The target, a Nif11 domain-containing protein from Pseudomonadota: MESLLEELAQRWSDIFAALARGDDVPIARRLRTEGMMEAAVLVSAATREELDAAMDAQYTQVNGRAIGDEFDADWREFFPFPQIPAMGQRAPVFPSTRD

The starting binder, a nanobody: QVQLVESGGGLVQAGGSLRLSCAASGRTSSIKAMGWFRQAPGKEREIVGAIWSEDGSTYYADSVRGRVTISRDYAQNTVYLQMNSLKPEDTAVYYCAAGNIPSIKFLRSPLFYAYWGQGTQVTVSS

Computed backbone of the complex, before any changes:
């Protein structure tokens, strides 16, 4: 449980650092991280709200601004959980990854 | 900004005790957790223990459980690490850390601690 959340924190930090440098983040790497977020909720390791707050903390440490400041306060409407918000590397899409 | 200043490190014999202090100053109102990490030569930085500001809950790493106590002085904005029954493997640089940790479930991850002290050396001799 704790090792899943620690690994998520590392993966969020790595993804956001790569995006901040202007590097590509392969879609497989993003999707695997998003799948781990879903797994954390499924096994009750964390709630969606806890994961969003933790991801935002890593985004803020890397970028100096919160996700909501960068993408608008309602950013989850455009990136439904577990999507990791990413602009500037590719055109935004509205993926239908669940439901 | 938050500044963290550690004190209390030094040389101590095995079996001895040492109390580390960490004074926090600056904009401390957003800090949800304070903790102690340590790094021995050639090893990764690891948590020793942390205290959650909201309810005073504490966490201790298994390697030190039963031998350390974290406490907080809210009036002085200071966190203490009392270490007892010290062993040579406790030799390390000890860092105070603080951050706006999103949930107690993330207390172990150094990635969520935005503020770090300069570190204080603890050396435990045989």
């Amino acid at each position: 449980m704790e090792s899943l959340l620690e690994e998520l924190a590392q993966r969020w930090s790595d993804i956001f650092a790569a995006l901040a440098r202007g590097d590509d983040v392969p879609i497989a790497r993003r999707l695997r991280t998003e799948g781990m977020m879903e797994a954390a909720v499924l096994v009750s390791a964390a709630t969606r709200e806890e994961l969003d707050a933790a991801m935002d903390a890593q985004y803020t440490q890397v970028n100096g601004r919160a996700i909501g400041d960068e993408f608008d306060a309602d950013w989850r409407e455009f990136f439904p959980f577990p999507q990791i918000p990413a602009m500037g590397q590719r055109a935004p899409v509205f993926p239908s990854t669940r439901d | 900004q938050v500044q963290l200043v550690e004190s209390g490190g030094g040389l101590v014999q095995a079996g001895g005790s040492l109390r580390l202090s960490c004074a926090a100053s600056g904009r401390t109102s957003s800090i949800k957790a304070m903790g102690w990490f340590r790094q021995a030569p050639g090893k990764e930085r690891e948590i020793v223990g942390a205290i959650w500001s909201e309810d005073g809950s504490t966490y201790y790493a298994d390697s030190v459980r039963g031998r350390v106590t974290i406490s907080r002085d809210y009036a002085q904005n200071t966190v203490y690490l009392q270490m007892n029954s010290l062993k040579p493997e406790d030799t390390a640089v000890y860092y105070c850390a603080a951050g706006n940790i999103p949930s107690i479930k993330f207390l172990r991850s150094p990635l969520f601690y935005a503020y770090w002290g300069q570190g204080t050396q603890v050396t435990v001799s045989s």

The site was largely helical, with target residues L5, A9, A53, A54 and A57 offering a nonpolar surface alongside the acidic E6 and E50. The binder met it with CDR3, laying P102, F106, L111 and F112 against the nonpolar residues. Binder S103 hydrogen-bonded to target E50, while binder K105 and R108 formed salt bridges with target E50 and E6, respectively.

Residues are numbered sequentially along each chain, not by an antibody scheme. All structures and effects on binding described here were computed, not measured in a laboratory.

For the F112L mutant, binding to the target probably deteriorated. In CDR3, the phenylalanine had rested against target A9, A54, A57 and Q58, whereas leucine reached only A54 and Q58. Alanines protrude very little, so a broad ring may cover them better than a smaller, branched side chain.

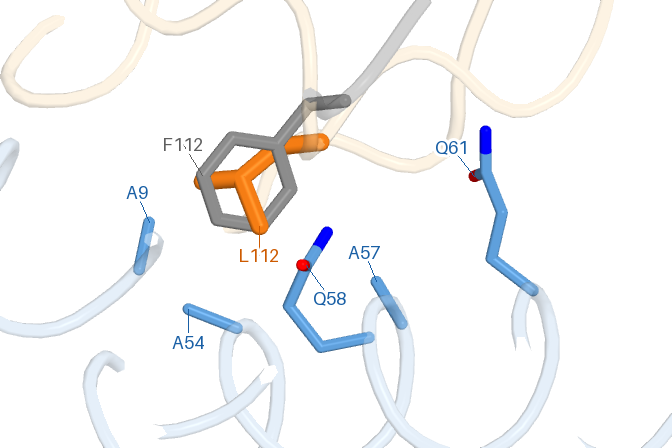
F112L, with the old side chain in gray, the new one in orange, and target A9, A54, A57, Q58 and Q61 in blue. Each close-up shows one of several predicted models, with close polar atoms joined by dashes; the text follows the consensus of the predictions, so the two can differ.

The complex bearing I104E was predicted to be tighter than the starting one. Neither side chain at this CDR3 position made lasting contact with the target, so the effect was presumably indirect. Elsewhere, binder Q1 and S109 gained hydrogen bonds to target D69 and E6, respectively, and binder F112 reached target L5. This mutant became the best design so far.

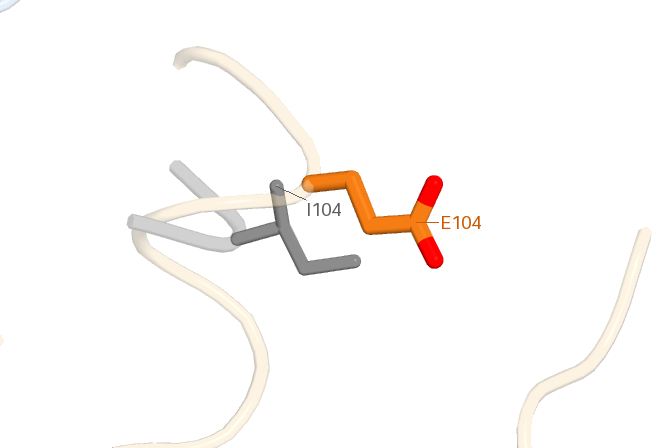
I104E, with no target residue near enough to be drawn.

Carrying F106Q, the binder formed a weaker modelled interaction than the best design so far. The CDR3 phenylalanine had touched target L5, E50 and A54; glutamine kept only E50, adding a hydrogen bond to it while binder S103 lost its own. The new polar contact apparently could not repay the lost nonpolar packing.

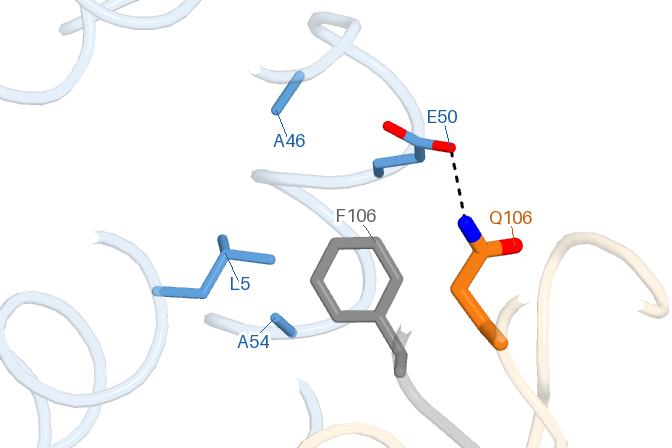
F106Q beside target L5, A46, E50 and A54.

The predicted affinity conferred by F106E trailed far behind that of the best design so far. The mutant could not be placed reliably on the target. Glutamate plausibly gave up the ring's packing while bringing a negative charge close to target E50.

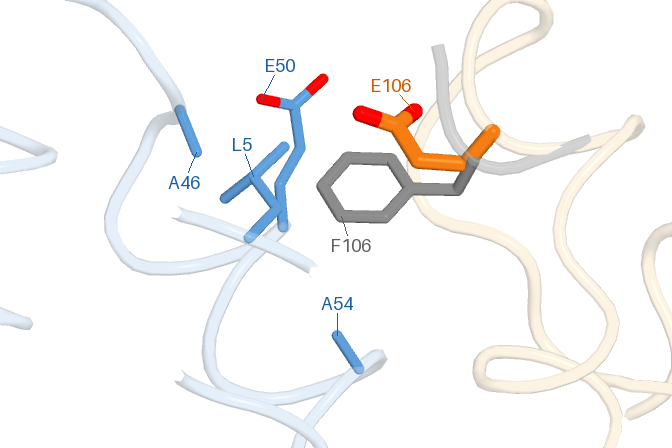
F106E laid onto the earlier pose, with target L5, A46, E50 and A54.

In silico, the affinity of the L111E, F112Q and A114T mutant declined sharply. The original CDR3 residues had together covered target L5, E6, A9, A54, A57 and T60, and their replacements yielded no dependable pose. Making this stretch polar probably spoiled its fit, though no single mutation could be blamed.

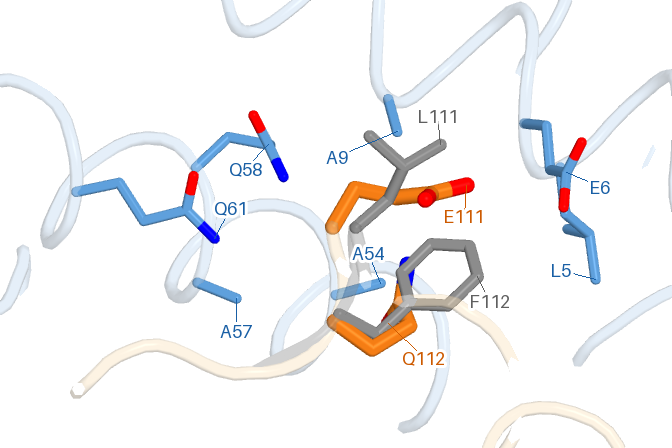
L111E and F112Q laid onto the earlier pose, near target L5, E6, A9 and A54.

The F112V mutant was predicted to engage the target less strongly than the best design so far. Valine kept target A54 and picked up A53, but lost L5 and A9. The binder shifted, breaking the hydrogen bond from its S103 to target E50 and bringing its E44 near the like-charged target E2. As with leucine, a smaller hydrophobic residue seemed unable to replace the ring.

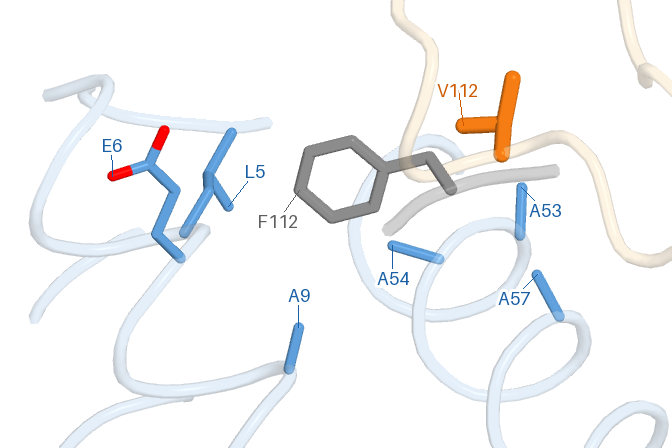
F112V among target L5, A9, A53 and A54.

With S103F, S109G and Y113R in CDR3, binding probably deteriorated greatly. Binder S103 and S109 had hydrogen-bonded to target E50 and E6, and the backbone of binder Y113 to target Q61. Phenylalanine and glycine lack serine's hydroxyl, but without a trustworthy pose the cause remained open.

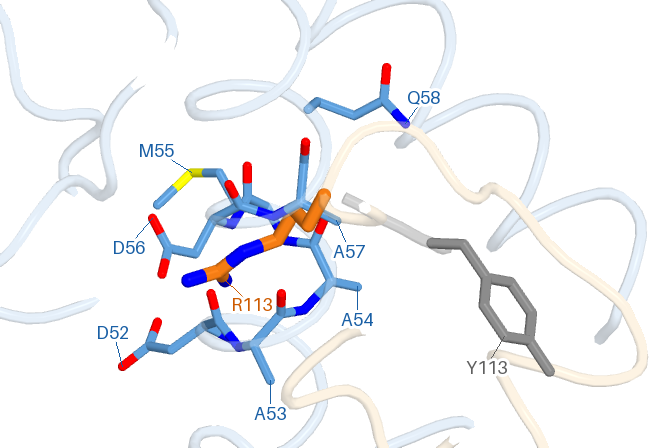
Y113R laid onto the earlier pose, beside target D52 through Q58.

The complex bearing F106D was likely far looser than that of the best design so far. No convincing pose emerged. Aspartate, like glutamate, replaced a ring that had lain against target L5, E50 and A54 with an acid. Both fared worse than neutral glutamine, which suggested repulsion from E50 on top of lost packing.

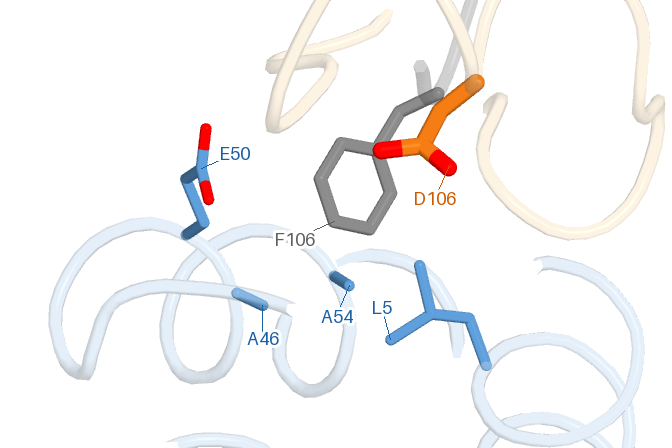
F106D laid onto the earlier pose, with target L5, A46, E50 and A54.

Carrying S103R, Y113M and A114R, the binder formed a much weaker predicted interaction. Its placement was uncertain. Arginine might seem a good partner for target E50, but it is far bulkier than the serine that had bonded there, or the alanine that had nestled against target A57 and T60. Crowding was one possible cause.

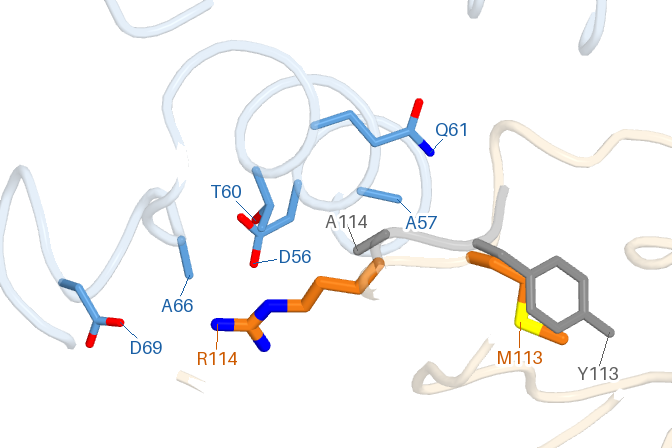
Y113M and A114R near target D56, A57, T60 and Q61.

The computed affinity conferred by Y115R fell far short of that of the best design so far. This CDR3 tyrosine had leaned on target T60, and the mutant had no reliable pose. A flexible, charged side chain may be a poor substitute for a flat ring here.

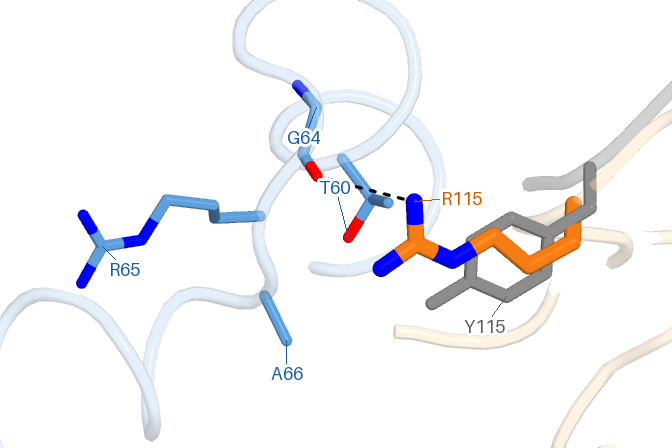
Y115R beside target T60, G64, R65 and A66.

In silico, the L111V mutant's affinity declined. Valine preserved the contact with target A9 and the backbone hydrogen bond to target Q58, but no longer reached target E6. Binder A114 also lost target A57. Leucine's extra length appeared to matter, even against a chemically similar replacement.

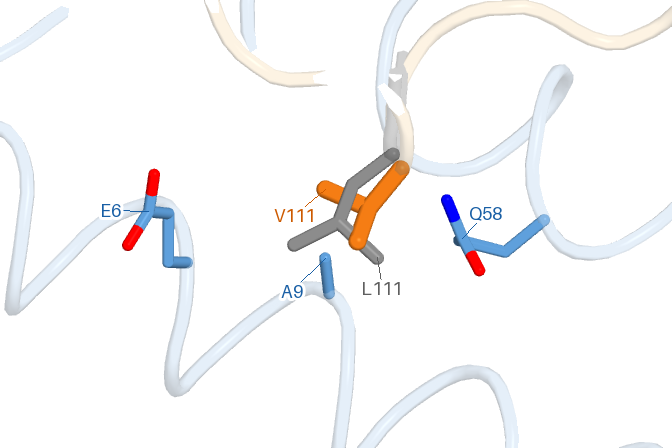
L111V beside target E6, A9 and Q58.

The S53L mutant was predicted to engage the target more strongly than the best design so far. Neither serine nor leucine at this CDR2 position touched the target consistently. Binder L111 gained a backbone hydrogen bond to target Q61, but the contacts did not reveal why. S53L was carried forward with I104E.

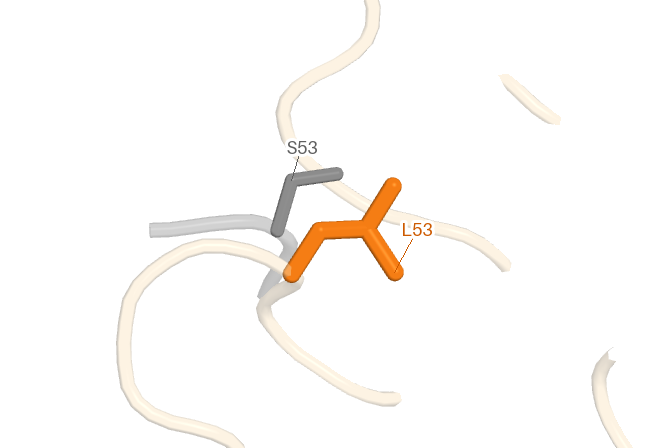
S53L, with no target residue near enough to be drawn.

For the S109Y mutant, binding probably deteriorated severely. The CDR3 serine had by now only grazed target E6, whereas tyrosine lay against target E2 and E6 and hydrogen-bonded to the E2 backbone. However, binder K105 and F112 lost target L5, and binder L111 lost target E6. The local gains may have come at the neighbours' expense.

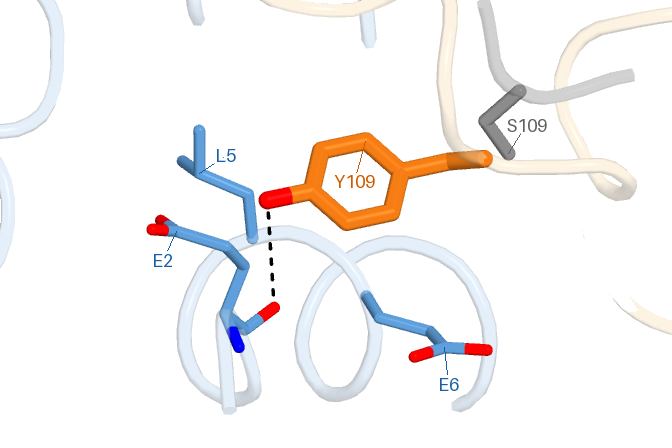
S109Y beside target E2, L5 and E6.

The complex bearing W52R, R108S and S109Y was likely tighter than that of the best design so far. Binder positions 52, in CDR2, and 108, in CDR3, had no persistent target contact before or after, while Y109 settled against target E2. Binder L111 gained target L5 and binder F112 gained target E50, although binder K105 lost its contacts, including the salt bridge.

Since S109Y alone had done badly, one or both companions seemed to change its setting, perhaps by making room for the ring. All three mutations were kept.

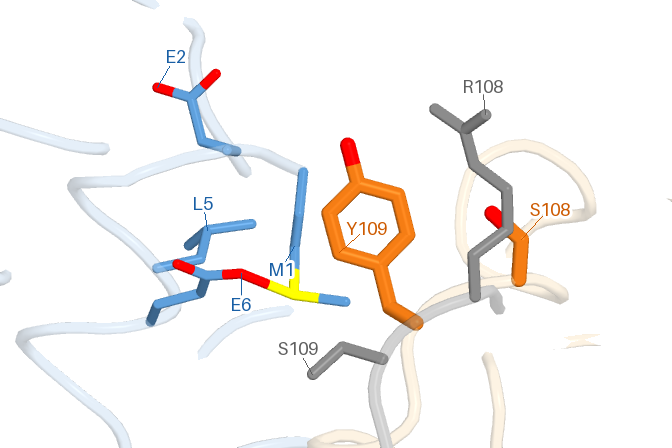
R108S and S109Y near target M1, E2, L5 and E6.

Carrying N100H, L111T and Y115R, the binder formed a far weaker modelled interaction than the best design so far. Binder position 100 merely brushed target A53 either way. Threonine kept target A9 and the backbone bond to Q58 but lost L5 and E6, while arginine retained target T60 and bonded to the G64 backbone. The earlier L111V and Y115R results made both positions suspects.

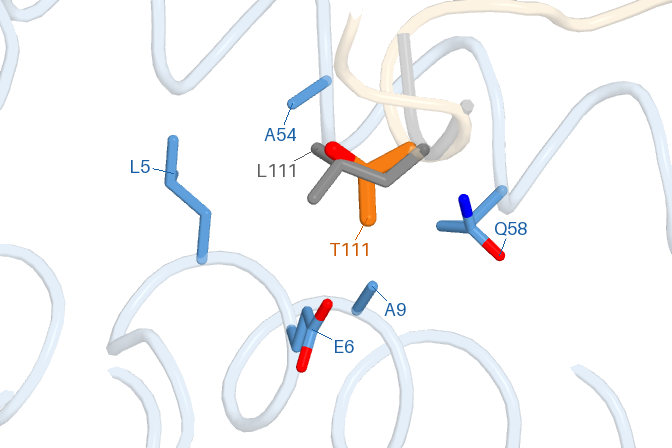
L111T among target L5, E6, A9, A54 and Q58.

The expected affinity conferred by P102N, F112G and Y113F lagged far behind that of the best design so far. Binder P102 and F112 had together covered target E50, A53 and A54, and the mutant found no credible pose. Losing that packing seemed a likelier cause than losing the hydroxyl of binder Y113, which had bonded to target Q61 through its backbone.

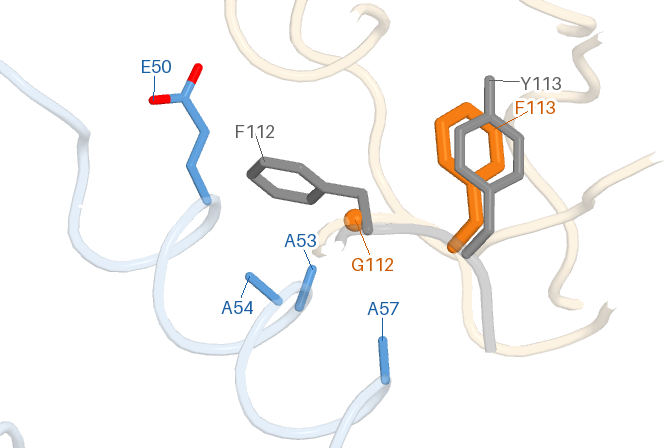
F112G and Y113F near target E50, A53, A54 and A57.

In silico, the affinity of the S103N, L111T and F112A mutant dropped steeply. Its contacts could not be established. It altered the serine bonded to target E50 and shrank the side chains covering target L5, A9, A53 and A54, and any of these changes could have contributed.

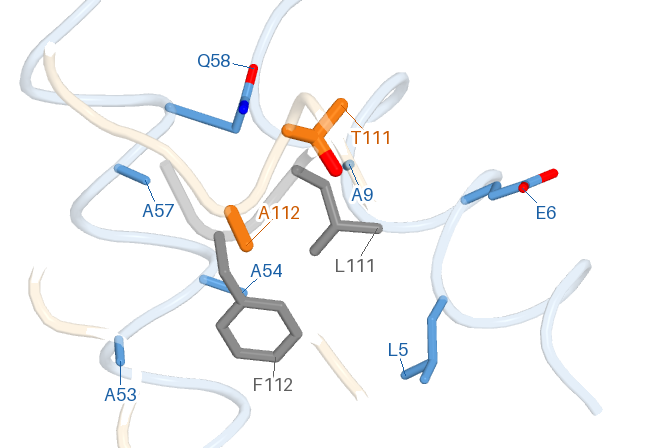
L111T and F112A near target L5, A9, A53 and A54.

The Y109K mutant was predicted to engage the target less strongly than the best design so far. Tyrosine had rested on target E2, which lysine scarcely reached despite its opposite charge, and binder L111 lost target A9. In this setting, the ring's packing seemed more useful than a charge that formed no salt bridge.

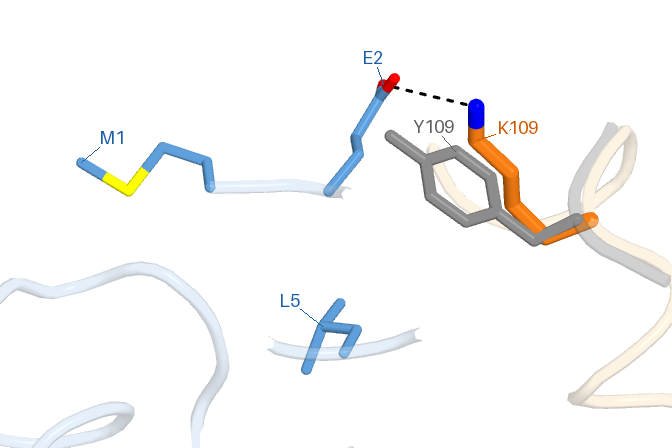
Y109K beside target M1, E2 and L5.

With Y109P, P110D and F112L, binding probably deteriorated greatly. Binder position 109 lost target E2, position 110 still made no stable contact, and L112 kept target E50 and A54 but lost A53. Binder N100 and I101 found new contacts, while binder P102 lost its packing and L111 its backbone bond to target Q58. Moving a proline may have reshaped CDR3, compounding a mutation that had already been unfavorable alone.

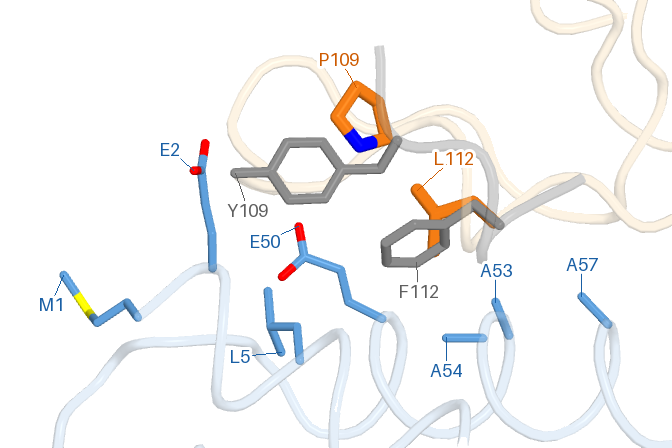
Y109P and F112L near target E2, E50, A53 and A54.

The best design overall carried W52R, S53L, I104E, R108S and S109Y. It was predicted to bind far better than the start, with moderate confidence in its interface.

Its sequence: QVQLVESGGGLVQAGGSLRLSCAASGRTSSIKAMGWFRQAPGKEREIVGAIRLEDGSTYYADSVRGRVTISRDYAQNTVYLQMNSLKPEDTAVYYCAAGNIPSEKFLSYPLFYAYWGQGTQVTVSS

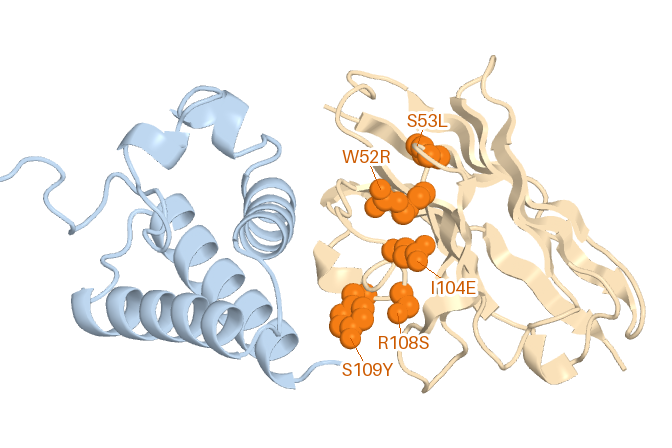
The final complex, with the target in pale blue, the binder in pale orange and the mutated side chains as orange spheres.

Against this target, the predictions favored a CDR3 that spread large nonpolar side chains over the alanine-rich helical surface. Binder F106 against target L5 and E50, and binder F112 against target E50, A53 and A54, did best as aromatic rings. Binder position 111 suited leucine's reach across target L5, E6 and A9, and position 115 suited tyrosine against target T60.

Supporting contacts came from the packing of binder P102 and A114, the hydrogen bond from binder S103 to target E50, backbone bonds to target Q58 and Q61, and a salt bridge from binder R27 to target D69, though none was tested in isolation. Predicted gains came mostly from mutations outside direct contact, and tyrosine at binder position 109 was favored only alongside W52R and R108S. The predictions argued against shrinking binder L111 or F112, placing arginine at 115, or making 106 polar, above all with an acid facing target E50.